# Designing a minibinder against a bacterial SCO family protein

The chemical problem at this site is to cover hydrophobic surface while accommodating the charges beside it. The target, a bacterial SCO family protein, presents a greasy N-terminal helix, a polar loop region, and another helix that mixes small and aliphatic side chains with acidic and basic ones. All structures and binding effects described here come from computation, not measurement.

Target sequence: MKHIVLSILLVVCSASGFAKDANLPEESLYNLGSTWKNQSGEDVMLASLQGEVQIIAMIFTSCQYACPMIIADIKKIIEELPKKKQRKIHVSLFSFDPEKDTPKTLDKFSKKSSLGENWQLYTSHDDNVREMAAILGVKYKKMTNGMFSHSNIINIVDVKGVVLHQQNGINAGSSESVKILKELLR

Starting binder, 70 residues: MKLKIQIVRTSKAIKKLYKTSPELSKKMARELYDFLNEVDDDDDDNWAFREFKKMFKPFLDEIGIDAKRR

Here is the predicted structure of the unmutated complex.
Amino acid sequence: MKHIVLSILLVVCSASGFAKDANLPEESLYNLGSTWKNQSGEDVMLASLQGEVQIIAMIFTSCQYACPMIIADIKKIIEELPKKKQRKIHVSLFSFDPEKDTPKTLDKFSKKSSLGENWQLYTSHDDNVREMAAILGVKYKKMTNGMFSHSNIINIVDVKGVVLHQQNGINAGSSESVKILKELLR
Amino acid sequence: MKLKIQIVRTSKAIKKLYKTSPELSKKMARELYDFLNEVDDDDDDNWAFREFKKMFKPFLDEIGIDAKRR
Repeated sequence: MKHIVLSILLVVCSASGFAKDANLPEESLYNLGSTWKNQSGEDVMLASLQGEVQIIAMIFTSCQYACPMIIADIKKIIEELPKKKQRKIHVSLFSFDPEKDTPKTLDKFSKKSSLGENWQLYTSHDDNVREMAAILGVKYKKMTNGMFSHSNIINIVDVKGVVLHQQNGINAGSSESVKILKELLR
Repeated sequence: MKLKIQIVRTSKAIKKLYKTSPELSKKMARELYDFLNEVDDDDDDNWAFREFKKMFKPFLDEIGIDAKRR
């Protein structure tokens, strides 16, 4: 009943000129419709990520310890795939710290972390960050010492933006993530 | 994840609708907020719905909708 009522509200609003992309599943992240700036300062709509298998996570660049760990875990997942398939995977990292993580800061971080061509980093304003975090289940809190407490979640996302698997970035093992990526990249 | 995405899309559509059909937008805003209150009340695991409610509240305040919890 609640989902039917909400779907009816959405249809009425869509008839007022806010139609979703008809080619996207209802559960696709790309239906959020937010725009982010990449490390080159370009505006990128989430829907433009369609067509690529994605690993998606949220980070902040001023963290000296936790962010290297999640990036290392993502690299480990990719390295467990056949080399031919590794180049087909894109990684999109969304900052939850818009105050400090400007496009320039993201670019510096990307170079410092030796991130390759298939890695993109994104920043936006606070509303888009809170929205993405809530959807992905990333709880985060700015602490009194200026650091963040946050969830470490790695998302395996198909070409249409559907999250197929969420991996905890704290040594939870990567076998399911690798399995799903192999299936997506057949 | 589908319901959460639907809530976000509906929230944005209601805000846009206010520019062309303010009274319909207000009615739908009340319906969405009442739904969010209903979903939020029973489960600590519903953190995302609590966040959506917090993000939607400023719009309700802007357009003068009484958003008191029922």

Binder helix 1 runs across the site, helix 2 lies near the target's N-terminal helix, and helix 3 meets the target from Arg130 to Lys139. Each variant is built on and compared with the best design so far, called the incumbent.

## The N-terminal helix and the Leu32 pocket of the target

L3I/M28L changes binder Leu3, which has no steady contact, and Met28, which rests on target Val12. The pair is predicted to be about neutral for binding, and the starting design remains the incumbent. Leu28 touches target Val11 and Val12, while Ile3 stays unengaged. Both substitutions preserve hydrophobic character, which probably explains the tolerance.

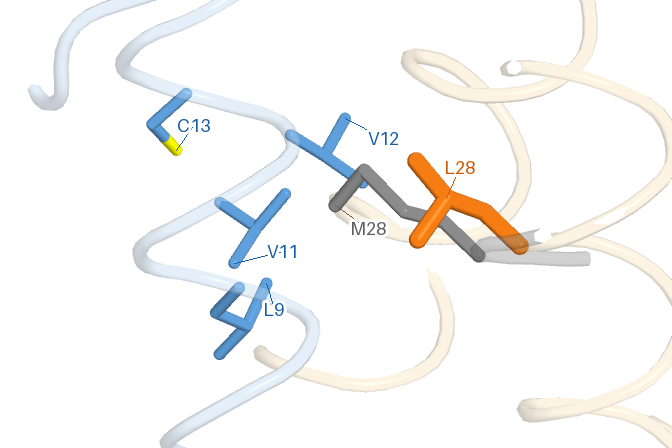
M28L beside target Val11 and Val12, with the old side chain gray, the new one orange and target residues blue. The close-ups each come from a single predicted structure, whose polar contacts are dashed; a bond that most other predictions lack is treated as absent in the text.

V8R/L32Y replaces binder Val8, nestled against target Leu32 and Glu131, and binder Leu32, which has no stable contact. Against the incumbent, this variant shows a large loss of predicted affinity. It has no reliable pose. Arginine might seem a partner for target Glu131, but it is probably too long and polar for this pocket; the tyrosine could also contribute.

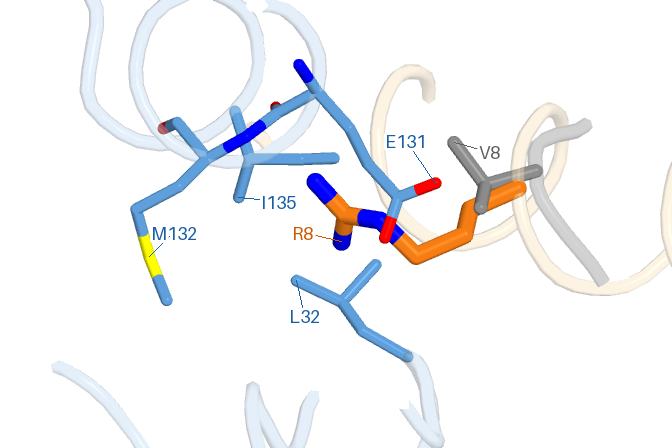
V8R laid onto the earlier design's pose, near target Leu32, Glu131 and Ile135.

I7W/V8A/L17F alters the same valine, along with binder Ile7, which lacks a steady partner, and Leu17, which lies on target Ser16. The binder is expected to attach far less firmly, and no placement is trustworthy. Alanine may underfill the pocket, or the new aromatic rings may crowd their surroundings.

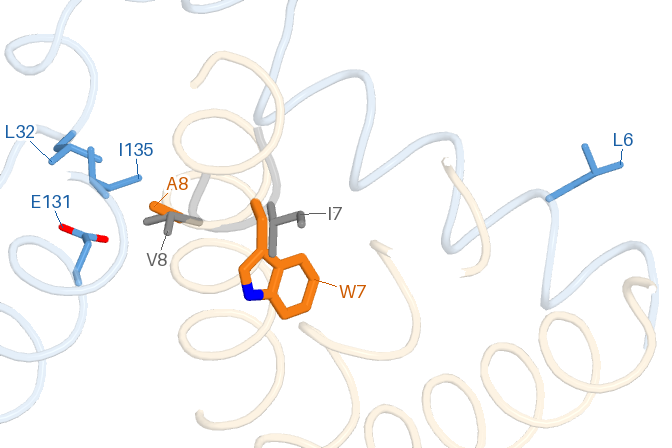
V8A and I7W with target Leu6, Leu32, Glu131 and Ile135.

## Around target Ala134, Ile135 and the flanking surfaces

M1A/F52Y changes binder Met1, which contacts target Ile135 and Val163, and Phe52, which covers target Ala134 and Ile135. If tested, it should come out far behind the incumbent. Ala1 loses its hold and Tyr52 keeps only Ala134. Removing the methionine's hydrophobic reach and bringing a hydroxyl to a nonpolar patch are both plausible costs.

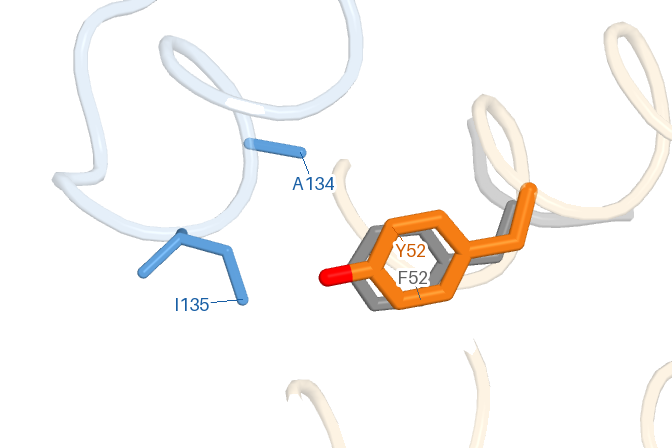
F52Y against target Ala134 and Ile135.

K2I/K16M/E51N removes three binder charges: Lys2 lies against target Glu26 and Glu27, Lys16 grazes target Phe18, and Glu51 forms a salt bridge with target Arg130. The combination is computed to be unfavorable for binding. Met16 settles on Phe18, but Ile2 retains only Glu27, and Asn51 offers Arg130 just a hydrogen bond. Weaker charge complementarity probably outweighs the added packing.

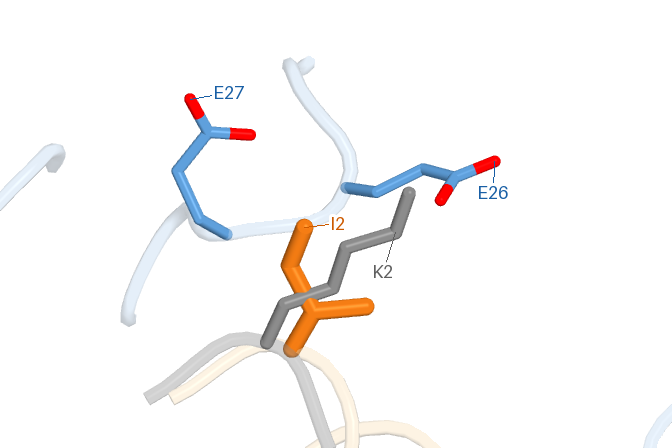
K2I beside target Glu26 and Glu27.

L17N/A48I replaces binder Leu17, on target Ser16, and Ala48, on target Ala134. Modelled affinity falls relative to the incumbent. Asn17 only brushes target Cys13 and Ser16, while Ile48 finds no partner beyond Ala134. Lost packing at 17 or excess bulk at 48 could be responsible.

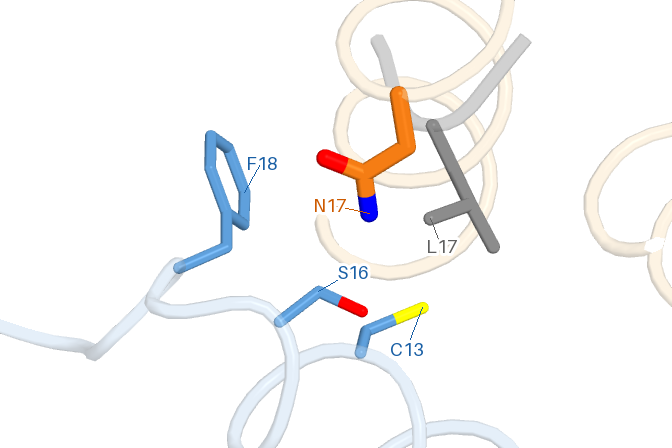
L17N near target Cys13, Ser16 and Phe18.

F35Y/A48W enlarges binder Phe35, so far without a steady contact, and Ala48, opposite target Ala134. With these substitutions, the binder is predicted to hold less firmly. Tyr35 reaches target Lys2, Trp48 stays on Ala134, and binder Lys4 gains hydrogen bonds to the backbone of target Ala134 and Ile135. These gains do not explain the decline, though bulk at 48 is again a suspect.

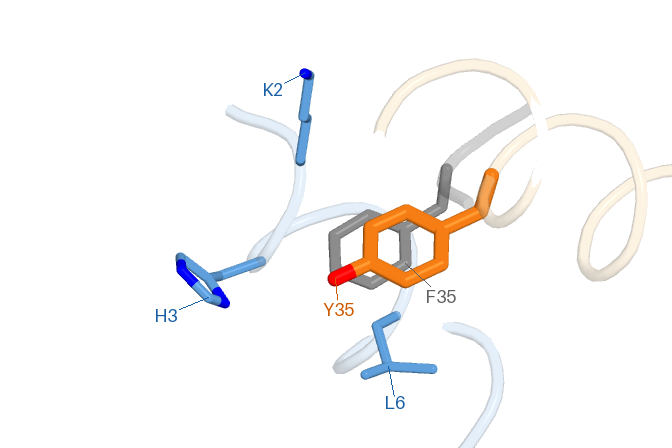
F35Y near target Lys2, His3 and Leu6.

I7L/K15A/M55R changes binder Ile7 and Lys15, neither steadily engaged, and Met55, which lies along target Arg130 and Glu131. The variant is expected to finish well behind the incumbent. No dependable pose emerges. Arg55 could be repelled by target Arg130 despite the nearby acids, although its effect is not isolated.

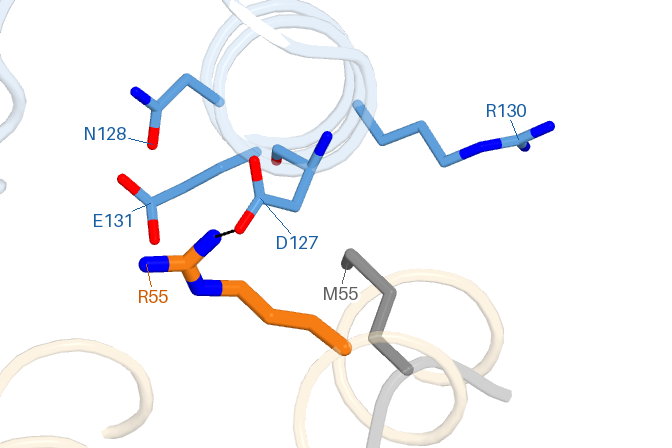
M55R among target Asp127, Arg130 and Glu131.

## The central face of binder helix 1

V8I/R9K makes conservative changes to binder Val8, on target Leu32 and Glu131, and Arg9, on target Lys20 and Asn31. The prediction is unfavorable for binding. Ile8 adds target Ile135, but Lys9 only skims target Asp21 and Asn31, and binder Lys2 and Ile5 lose contacts with target Glu27 and Ser28, respectively. The extra carbon at 8 may nudge the helix, or lysine may fit Asn31 poorly.

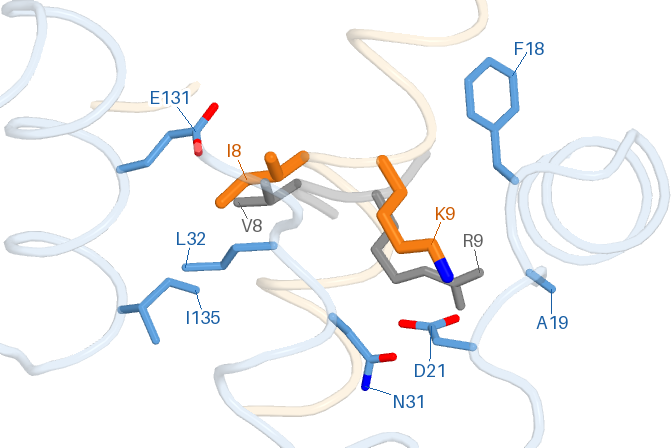
R9K and V8I with target Asp21, Asn31, Leu32, Glu131 and Ile135.

In K12Q/A13P/E31P, binder Lys12 starts with a hydrogen bond to the backbone of target Leu32 and a salt bridge to target Glu131. Binder Ala13 grazes target Phe18, and Glu31 has no steady partner. Computed affinity drops sharply against the incumbent. Gln12 loses both polar bonds, and neither proline engages. Prolines also lack the backbone NH that helices need, so lost anchoring and distortion may combine.

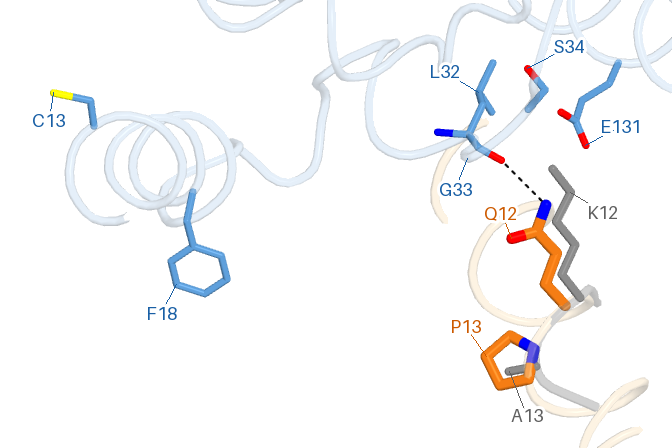
K12Q and A13P near target Phe18, Leu32 and Glu131.

I5M/I14L/F52I changes binder Ile5, on target Glu27 and Ser28; Ile14, without a stable contact; and Phe52, on target Ala134 and Ile135. The binder is modelled to attach much less firmly. Its pose shifts: Met5 reaches target Leu29, Asn31, Leu32 and Ile135, while Leu14 and Ile52 barely reach target Leu9 and Ala134, respectively. The methionine may gain its contacts by displacing the rest of the interface.

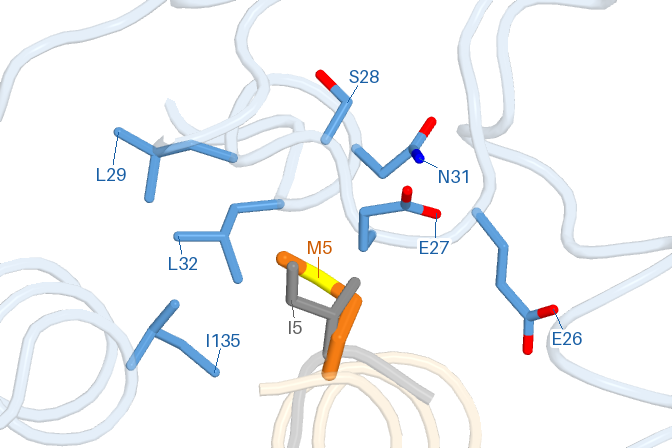
I5M among target Glu27, Ser28, Leu29, Asn31, Leu32 and Ile135.

I7A/R9G/A13Q replaces the unengaged binder Ile7, Arg9 on target Lys20 and Asn31, and Ala13 at the edge of target Phe18. In a test, it should trail the incumbent. Gln13 packs against target Cys13 and Phe18, but Ala7 only grazes target Leu6, and Gly9 gives up both of arginine's partners. Glycine probably costs helix stability as well as contact with Asn31.

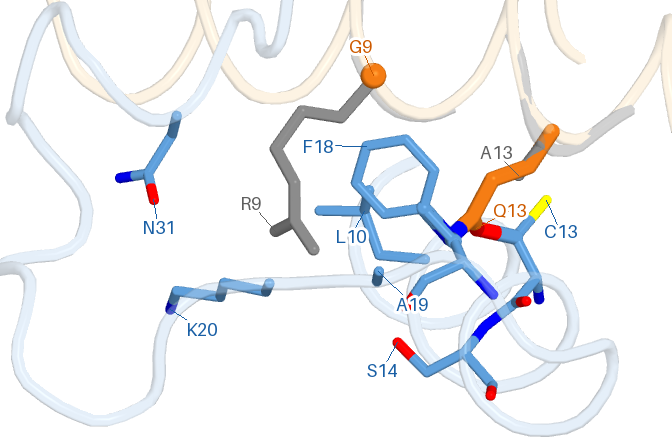
A13Q and R9G near target Cys13, Phe18, Lys20 and Asn31.

## Binder helix 3 and the interface margins

E31K/F52L/M55L changes binder Glu31, which has no steady contact; Phe52, on target Ala134 and Ile135; and Met55, on target Arg130 and Glu131. It is predicted to be favorable for binding and becomes the incumbent. Lys31 rests on target Ile8, and Leu55 extends its coverage to target Asp127. Leu52 keeps only Ala134, but binder Ile5 now touches Ile135, so position 52 apparently need not cover that residue itself. Leucine suits helices and may fit the carbon portions of the charged side chains well, though no single substitution can take the credit.

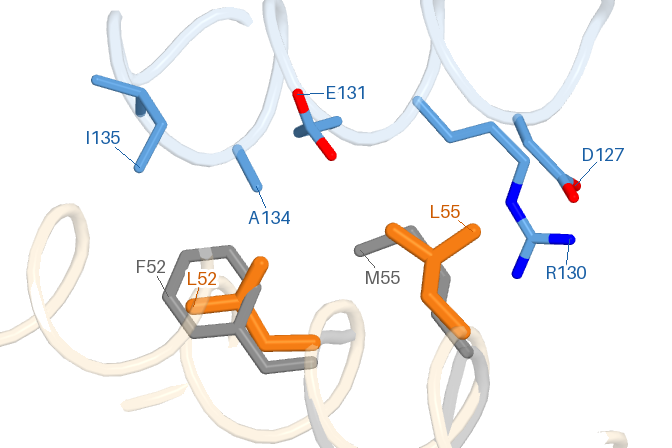
M55L and F52L against target Asp127, Arg130, Glu131, Ala134 and Ile135.

I7V/R50K shortens binder Ile7, which touches target Val5 in the new incumbent, and replaces the unengaged Arg50. Predicted affinity is essentially unchanged, so neither substitution is kept. Val7 contacts target Leu6 instead, and Lys50 remains unengaged. Exchanging one aliphatic contact for another probably costs little.

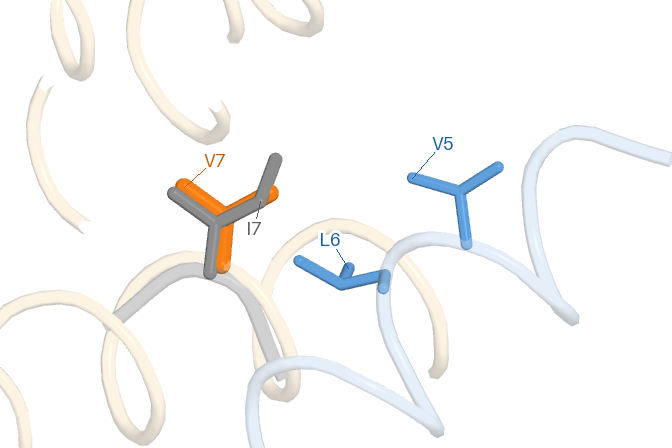
I7V beside target Val5 and Leu6.

L3P/A48K replaces binder Leu3, now on target Val5, and Ala48, on target Ala134. The binder is expected to grip less firmly. Pro3 only skims target Leu6, and Lys48 leaves Ala134 for target Gly137. Every enlargement at 48 has appeared in a poorer variant, suggesting a tight space, although the proline may also disturb helix 1.

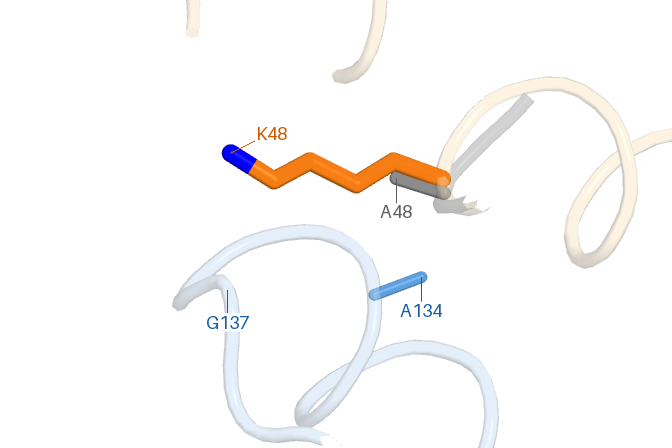
A48K near target Ala134 and Gly137.

I14M/L55E changes binder Ile14, now on target Val12, and Leu55, across target Asp127, Arg130 and Glu131. This variant should fall far behind the incumbent if tested. Met14 only brushes target Ile8 and Val12, while Glu55 places a negative charge close to Asp127 and Glu131. Repulsion is a likely cause. Together with the arginine variant, this suggests that the mixed patch prefers an uncharged partner.

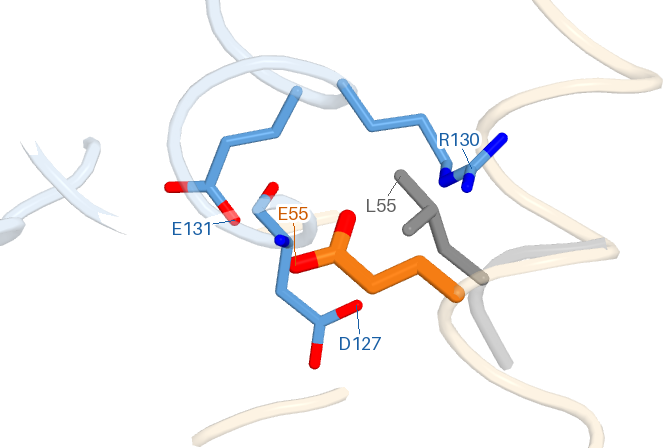
L55E among target Asp127, Arg130 and Glu131.

R9Q/K54Q neutralizes binder Arg9, now against target Leu9, Lys20 and Asn31, and Lys54, which grazes target Arg130. The pair is computed to favor binding and is carried forward. Gln9 keeps Leu9 and Asn31 and adds a hydrogen bond to the latter. Gln54 still only grazes Arg130, while binder Glu51 gains packing against Arg130 and target Ala134. The new bond and the removal of positive charges near Lys20 and Arg130 may both help.

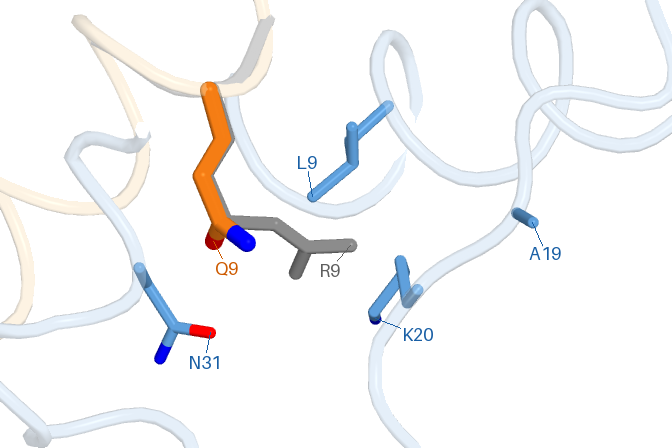
R9Q with target Leu9, Lys20 and Asn31.

## What the target asks of a binder

The best design carries R9Q/E31K/F52L/K54Q/M55L. It is predicted to bind better than the start, with a confidently modelled interface.

Final binder: MKLKIQIVQTSKAIKKLYKTSPELSKKMARKLYDFLNEVDDDDDDNWAFRELKQLFKPFLDEIGIDAKRR

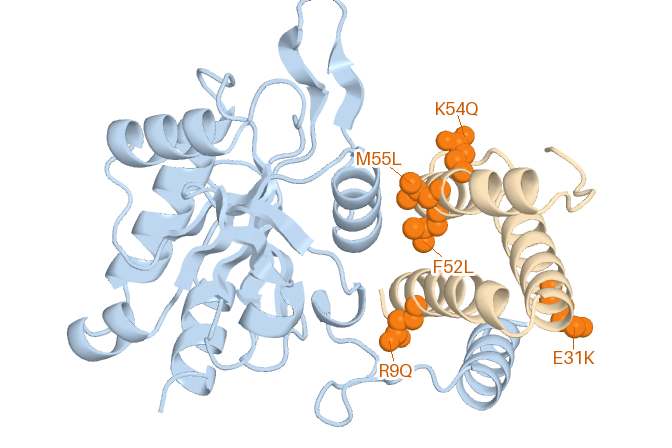
The whole final complex, with the target pale blue, the binder pale orange and side chains that differ from the start as orange spheres.

The predictions favor a compact hydrophobic center: binder Val8 against target Leu32 and Glu131, binder Met1 and Ile5 on target Ile135, and binder Trp47, a small Ala48 and Leu52 around target Ala134. Binder Leu55 provides an uncharged cover for target Asp127, Arg130 and Glu131. Along the target's N-terminal helix, they favor nonpolar side chains at binder positions 14, 17, 28 and 35, with conservative swaps apparently tolerated at 3, 7 and 28.

Around this packing, the favored design makes specific polar pairs. Binder Lys12 holds target Glu131 and the Leu32 backbone, and binder Gln9 hydrogen-bonds to target Asn31. Binder Lys2, Asp44 and Glu51 form salt bridges with target Glu26, Lys139 and Arg130, respectively.

The predictions argue against resizing binder position 8, enlarging 48, charging 55, removing those salt bridges, or putting proline or glycine in the helices. Because every variant combines substitutions, these preferences at individual positions remain inferences.